Biochemist: The target is a DUF2399 domain-containing protein from Bacillaceae, possibly just one domain of it. The binder is an antibody Fv, with its heavy chain (HC) and light chain (LC) each numbered sequentially.

Target: MDMLVKEGCTLYYSGDLDPEGISMAERLLHRYPGQAKLWKMDIESYYKSISDVELTDERLSKLESITTPELQPVVEEMKKKKRAGYQEALV

Starting design: VH: QVQLVQSGAEVKKPGASVKVSCKAFGYTFTEYGIHWVRQAPGQGLEWVGWIVPKMNYTRYAQKFQGRVTMTRDTSISTAYMELSRLRSDDTAVYYCARVLDRYTPAFGSWGQGTMVTVSS VL: DIQMTQSPSSVSASVGDRVTIACQASQYIDGFLNWYQQRPGKAPQLLIYAASNLQSGVPSRFSGSGSGTDFTLTINSLQPEDFATYYCQQTKSRPLTFGGGTKLEIK

Backbone model:
């Protein structure tokens, strides 16, 4: 589950904390530099949203191409935990 | 104003180790990664690795794996790069750098560089 | 690893000229490409990030273009202070590789 919210000239993105959601977040940030920002995709949100859904090595390999600075703590911790986080857990 | 200040030049013999420091000013040290880049005399730029000070995570370019260690001391806002088993082709200027902002993986701030000379 | 190839390796030009520097990636990197200027004896300085975004304080005579694998840095109306070496860098994946550099010499 992901959300894109427009607030004035800023676009806020929040997606599931898994390799695909992280990849989408990076693509959006790159597409709209200076306009797009993240919400609920920080390390604290990852810890709160962590599930018992295990990530395959194939899915984890997608994290190797993530270079967005803000995403690095989540990326590195997700590689260690090998677990997805889901936005509905952050209610 | 972001500022990165590095330790002074070093002259080492082959087989020794060197530890370069990078002290950060003007921002919250733990919120940004520190990258290390080197440049041999007359040559281009080469990424060595990086550290995430908040979580103490490190990643190194494969060619340095096993010889480089990046650490930090958050109490004095300082990052370190230690390179061991030095050889003559490690002679280079070593820079620390910080990304421009939290979303942009571009090096907006650089230290002044530390010359490391490895000679017999 | 993604290799970055710059051309030319050096160029001589006169004040007022337009100079174009090319950078080619060995793999698709979208627009994850930066340009740096390095003056002799100094650390590199960021000029352009994400292929085409001008860093704050950089003169508007600098511009970047391209996406995918082929990128260009253009300097319009070359000035004496533009004498430097220019590097591209990809940030699509680690290691964050640089091009070999282009040395710009003023005639």
């Amino acid at each position: 589950m992901d959300m894109l919210v427009k607030e004035g000239c800023t676009l806020y993105y929040s997606g599931d904390l898994d390799p695909e959601g992280i990849s989408m977040a990076e693509r959006l940030l790159h597409r709209y530099p200076g306009q797009a920002k993240l919400w609920k995709m920080d390390i604290e949100s990852y810890y709160k949203s962590i599930s018992d859904v295990e990530l395959t090595d194939e899915r984890l390999s997608k994290l190797e191409s993530i270079t967005t600075p803000e995403l690095q703590p989540v990326v590195e911790e997700m590689k260690k935990k090998k677990r997805a986080g889901y936005q509905e857990a952050l209610v | 104003q972001v500022q990165l200040v590095q330790s002074g030049a070093e002259v080492k013999k082959p087989g020794a180790s060197v530890k370069v420091s990078c002290k950060a000013f003007g921002y919250t040290f733990t919120e940004y990664g520190i990258h290390w880049v080197r440049q041999a005399p007359g040559q281009g730029l080469e990424w060595v690795g990086w550290i995430v000070p908040k979580m103490n995570y490190t990643r190194y370019a494969q060619k340095f794996q096993g010889r480089v260690t990046m650490t930090r001391d958050t109490s004095i806002s300082t990052a370190y790069m230690e390179l061991s088993r030095l050889r003559s082709d490690d002679t280079a200027v070593y820079y620390c750098a910080r990304v421009l902002d939290r979303y942009t993986p571009a090096f907006g701030s650089w230290g002044q560089g530390t010359m490391v000379t490895v000679s017999s | 690893d993604i290799q970055m190839t710059q051309s030319p390796s050096s160029v001589s030009a006169s004040v007022g000229d337009r100079v174009t520097i090319a950078c080619q990636a060995s793999q698709y990197i979208d627009g994850f490409l930066n340009w740096y200027q390095q003056r002799p004896g100094k650390a590199p300085q960021l000029l352009i990030y994400a292929a085409s975004n001008l860093q704050s304080g950089v003169p508007s005579r600098f511009s970047g273009s391209g996406s995918g694998t082929d990128f260009t840095l253009t300097i319009n109306s070359l000035q004496p202070e533009d004498f430097a070496t220019y590097y591209c860098q990809q940030t699509k994946s680690r290691p964050l590789t640089f091009g070999g550099g282009t040395k710009l010499e003023i005639k």

Where is the site?

Structural biologist: It is mostly helical. The HC covers target P69, E70, E76 and E77 and reaches L29, while the LC meets target E26, H30 and the loop around T67. Every structure and outcome here is computed, with nothing measured in a lab.

Biochemist: Each round is compared with the template, the best design so far. What does round 1, K to N at LC position 92, do?

Structural biologist: It is predicted to weaken binding greatly. LC K92 only grazes target S65 and T67, yet the variant cannot be placed reliably on the target. Such light contacts don't explain the loss.

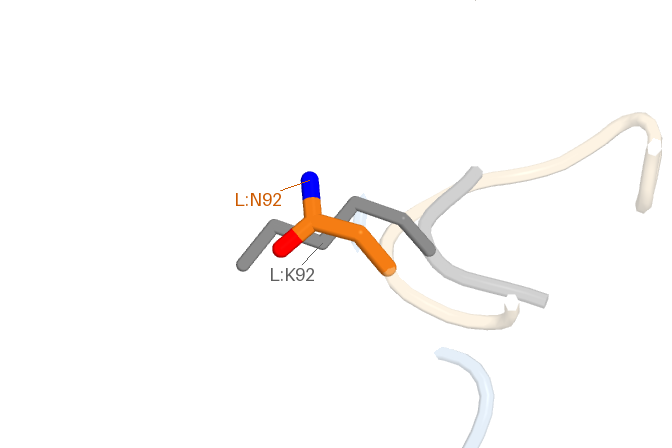
K to N at LC position 92, with the old side chain gray and the new one orange; target residues, otherwise blue, are too distant to be drawn. Dashes in these pictures mark polar contacts in a single prediction; some don't hold up in repeat predictions, and the text doesn't count them.

Biochemist: Round 2 combines M to E at HC position 55, V to F at HC position 99 and F to H at LC position 32.

Structural biologist: That brings a large predicted loss. HC M55 brushes target I43, Y47, P73 and E77, HC V99 rests on target P69, and LC F32 lies against target E26 and H30. The variant has no dependable pose. Charge repulsion near target E77 or crowding at P69 could contribute, but neither swap is isolated.

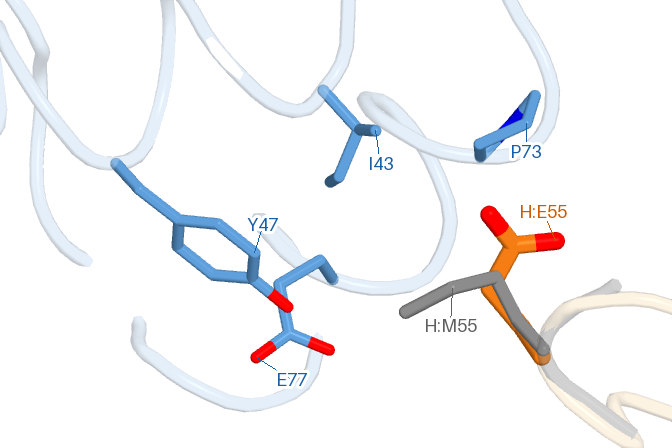
M to E at HC position 55, overlaid on the template's pose, with target I43, Y47, P73 and E77.

Biochemist: And round 3, R to F at LC position 94?

Structural biologist: It is predicted to bind better and becomes the template. The arginine hydrogen-bonds to target Q72 and the I66 backbone and pairs with E76, but sits near the positive K79. Phenylalanine instead lies against target T67 and Q72, and HC Y57 gains contact with target P73. Ring packing and relief from repulsion may outweigh the lost polar bonds.

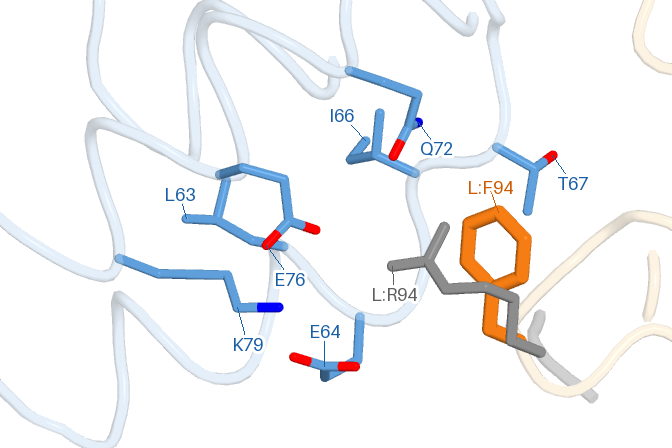
R to F at LC position 94, with target I66, T67, Q72, E76 and K79.

Biochemist: Round 4 has Y to P at HC position 103, P to A at HC position 105 and G to L at LC position 31.

Structural biologist: The modelled interface deteriorates sharply, leaving no trustworthy arrangement. In the template, HC Y103 contacts target L29, K37, L38 and E70, HC P105 sits on target T67 and P69, and the LC G31 backbone hydrogen-bonds to target H30. Exchanging prolines and glycines could reshape the loops, though the blame can't be divided.

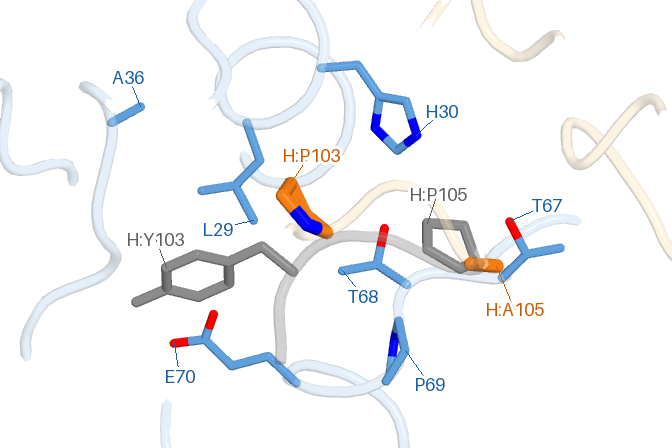
Y to P at HC position 103 and P to A at HC position 105, with target L29, T67, P69 and E70.

Biochemist: What about round 5, R to S at HC position 102?

Structural biologist: It is predicted to bind far worse. HC R102 lies along target E70, and their backbones share a hydrogen bond. Serine could in principle keep that bond, yet no convincing complex emerges, suggesting that the long, positive side chain matters.

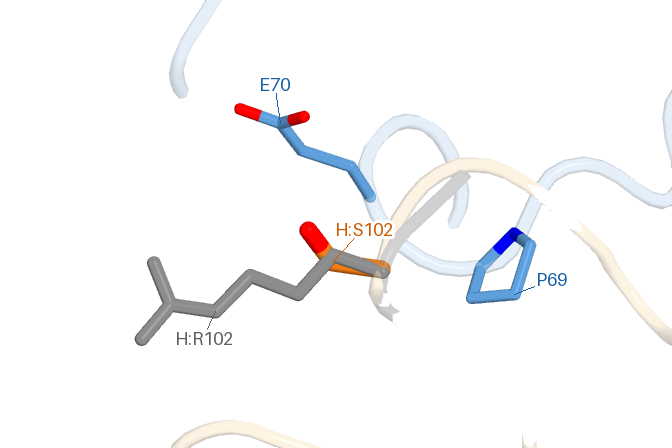
R to S at HC position 102, with target P69 and E70.

Biochemist: Round 6 takes V to W at HC position 52, R to I at HC position 102 and F to Q at LC position 32.

Structural biologist: The predicted loss is large, and the binder's placement becomes uncertain. HC V52 only skims target P73, so tryptophan adds bulk there, while the other swaps replace side chains resting on target E70, E26 and H30. Any of them could be responsible.

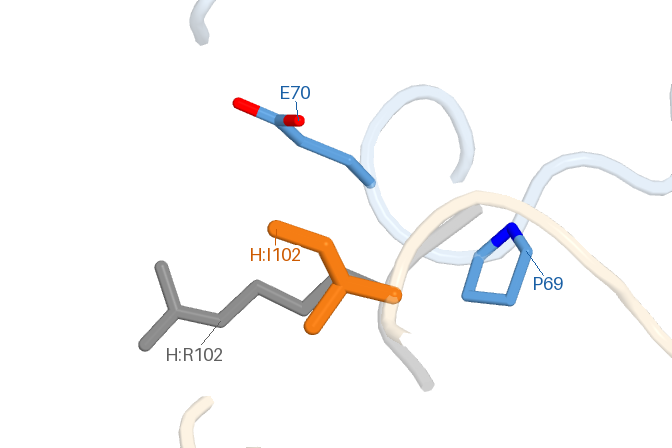
R to I at HC position 102, beside target P69 and E70.

Biochemist: In round 7, it's R to K at HC position 102, F to W at LC position 32 and A to V at LC position 50.

Structural biologist: Together they are predicted to weaken binding severely, with no reliable pose. Lysine keeps the charge facing target E70 but lacks arginine's broad guanidinium group. Both LC swaps enlarge residues beside target H30, which LC A50 just reaches, so crowding is also plausible.

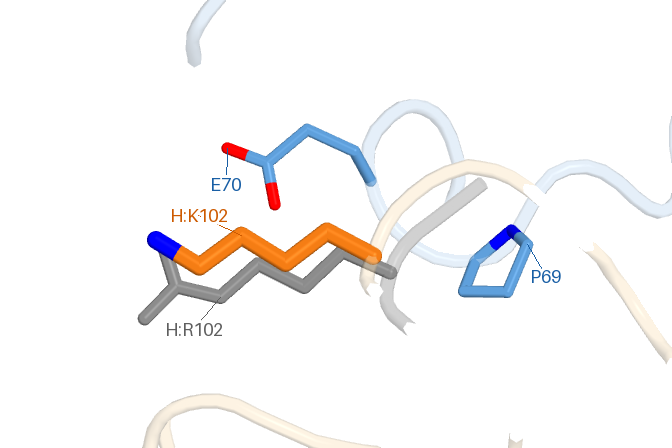
R to K at HC position 102, near target P69 and E70.

Biochemist: How does round 8, D to W at LC position 30, fare?

Structural biologist: The modelled interface deteriorates greatly. Both residues make only glancing contact with target H30, so the contacts don't account for it.

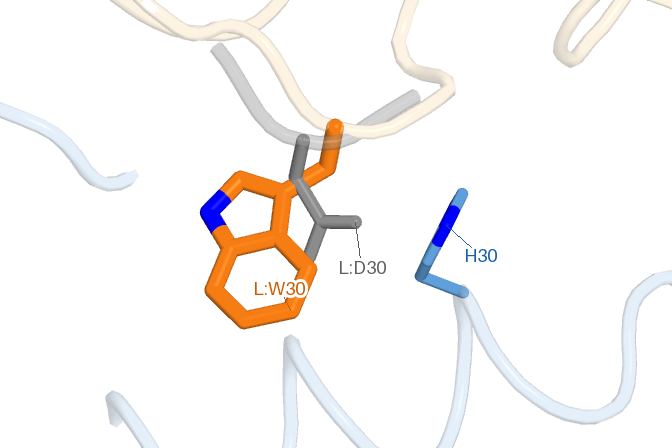
D to W at LC position 30, with target H30.

Biochemist: Round 9 is M to Y at HC position 55.

Structural biologist: This is a predicted gain, and it joins LC F94 in the template. Where methionine merely brushes the surface, tyrosine settles against target I43 and P73 and hydrogen-bonds to E44. HC Y57 also picks up target I43. The ring probably covers this nonpolar patch more fully.

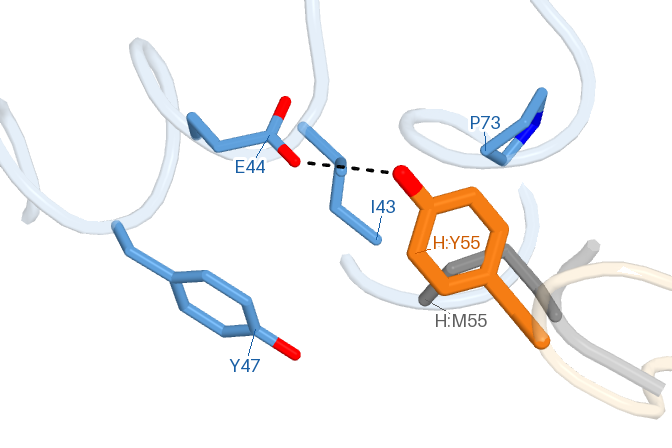
M to Y at HC position 55, with target I43, E44, Y47 and P73.

Biochemist: And S to D at LC position 93, in round 10?

Structural biologist: It is predicted to bind much worse. LC S93 sits against target S65, while the aspartate variant has no credible placement. A negative charge near target E64 may be unwelcome.

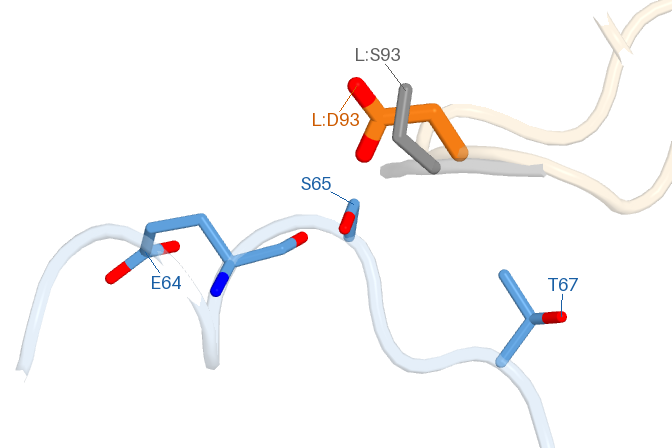
S to D at LC position 93, with target E64, S65 and T67.

Biochemist: Round 11 swaps R to W at HC position 102.

Structural biologist: A large predicted loss follows. In this template, HC R102 forms a salt bridge with target E70 besides its packing and backbone bond. Tryptophan yields no dependable complex, so bulk apparently can't substitute for arginine.

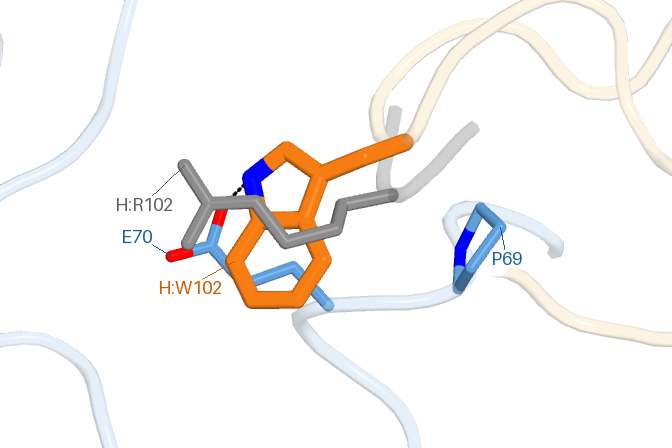
R to W at HC position 102, with target P69 and E70.

Biochemist: What happens in round 12, with Y to M at HC position 103?

Structural biologist: Binding is predicted to weaken greatly, and the pose becomes unclear. Tyrosine spans target L29, K37, L38 and E70 and hydrogen-bonds to the L38 backbone. Methionine offers neither a ring nor a side-chain hydrogen-bond donor, which may be why.

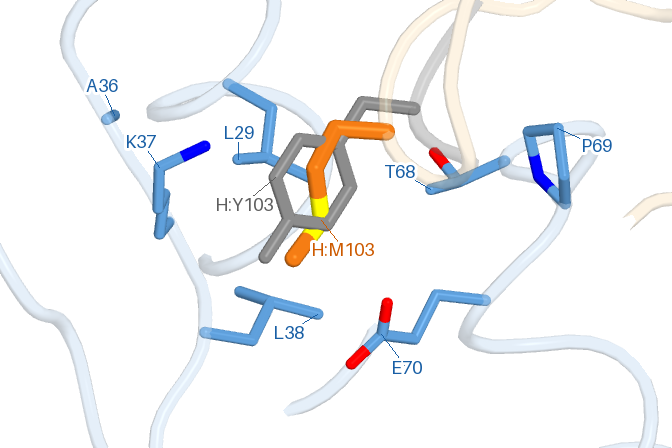
Y to M at HC position 103, with target L29, K37, L38 and E70.

Biochemist: Round 13 is L to I at LC position 96.

Structural biologist: It is predicted to bind far worse. Either residue scarcely reaches target T67, but HC Y55 loses its hydrogen bond to target E44. That hints at an indirect shift without explaining the size of the loss.

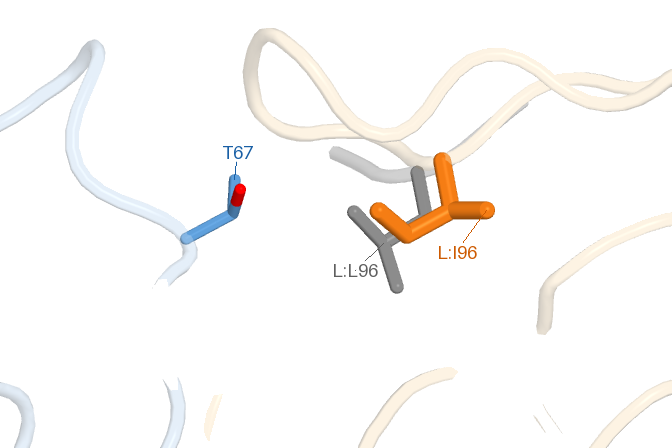
L to I at LC position 96, with target T67.

Biochemist: And round 14, D to M at HC position 101?

Structural biologist: The modelled interface deteriorates badly, with no reliable placement. HC D101 hardly meets target P69, so direct contact explains little. It might help shape its own loop.

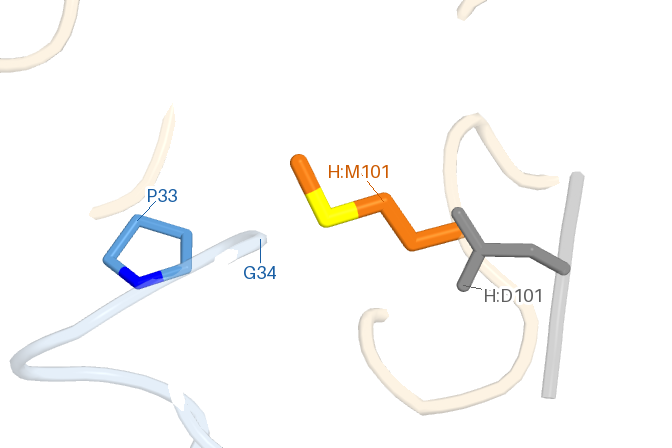
D to M at HC position 101, with target P33 and G34.

Biochemist: Round 15 changes P to I at HC position 105.

Structural biologist: The predicted loss is again large. Proline nestles against target T67 and P69, whereas isoleucine leaves the pose unresolved. The compact ring may supply both fit and loop rigidity.

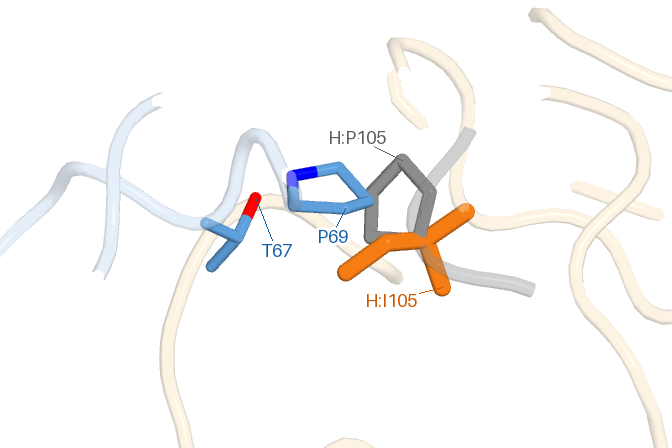
P to I at HC position 105, with target T67 and P69.

Biochemist: Round 16 combines R to A at HC position 59, Y to F at HC position 103 and D to S at LC position 30.

Structural biologist: They are predicted to weaken binding sharply, and no convincing complex results. Alanine cannot keep the salt bridges from HC R59 to target E64 and E76, and phenylalanine lacks the hydroxyl for bonding to target L38. LC D30 only grazes target H30. Their separate costs are unknown.

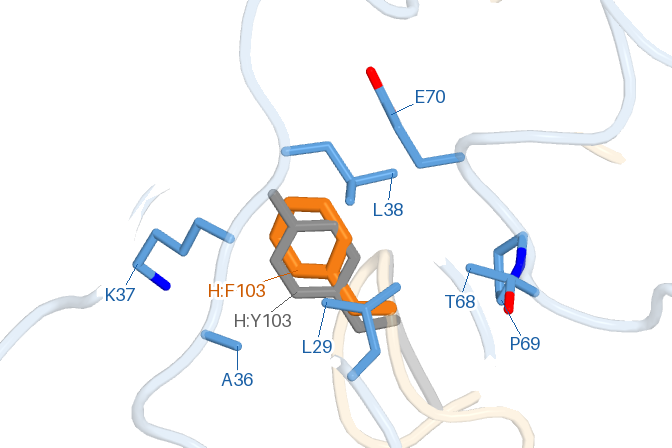
Y to F at HC position 103, with target L29, K37, L38 and E70.

Biochemist: Round 17 combines V to H at HC position 52, Y to H at HC position 103 and F to K at LC position 32.

Structural biologist: The modelled interface improves, and all three enter the template. HC H52 rests on target P73, which valine hardly reaches. HC H103 gives up target K37 and L38 but keeps L29 and hydrogen-bonds to E70. LC K32 stays against target H30 and turns the E26 contact into a salt bridge, while the LC D30 backbone gains a hydrogen bond to target H30. Better pairing with acidic residues may help, but no swap can take individual credit.

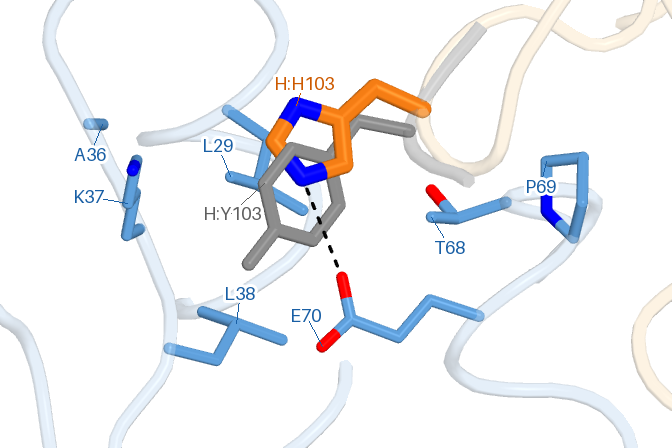
Y to H at HC position 103, with target L29, K37, L38 and E70.

Biochemist: Which design ranks highest overall?

Structural biologist: That one, carrying HC H52, Y55 and H103 with LC K32 and F94. It is predicted to bind far better than the start.

Its sequence: VH: QVQLVQSGAEVKKPGASVKVSCKAFGYTFTEYGIHWVRQAPGQGLEWVGWIHPKYNYTRYAQKFQGRVTMTRDTSISTAYMELSRLRSDDTAVYYCARVLDRHTPAFGSWGQGTMVTVSS VL: DIQMTQSPSSVSASVGDRVTIACQASQYIDGKLNWYQQRPGKAPQLLIYAASNLQSGVPSRFSGSGSGTDFTLTINSLQPEDFATYYCQQTKSFPLTFGGGTKLEIK

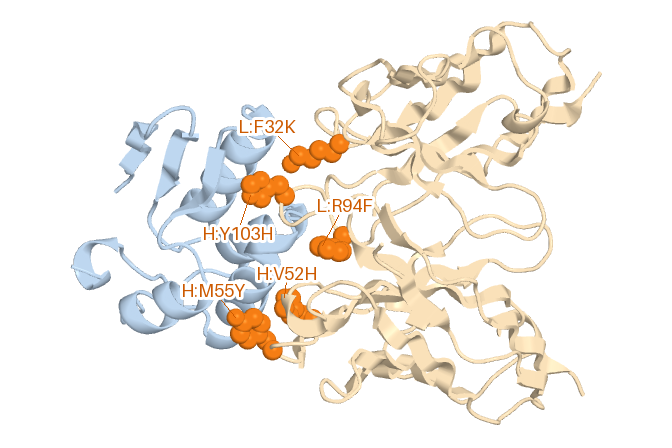
The whole final complex, with the target pale blue, the binder pale orange and side chains that differ from the start as orange spheres.

Biochemist: So what does this target want from a binder?

Structural biologist: The predictions favor rings on its exposed packing surfaces. The clearest cases are tyrosine at HC 55, over target I43 and P73, and phenylalanine at LC 94, over target T67 and Q72. HC W50 and Y57 cover the target helix from Q72 to E77, while the compact HC V99 and P105 sit on target P69.

They also favor positive partners for its glutamates: HC R102 by target E70 and, on evidence from combined swaps only, HC R59 by target E64 and E76 and LC K32 by target E26. HC 103 seems to need a ring that can hydrogen-bond, such as tyrosine or histidine.

They argue against replacing HC R102 or P105, or placing an acid at LC 93. Light contact doesn't mean a position is free to vary either, since single swaps at LC 30, 92 and 96 and HC 101 all bring large predicted losses.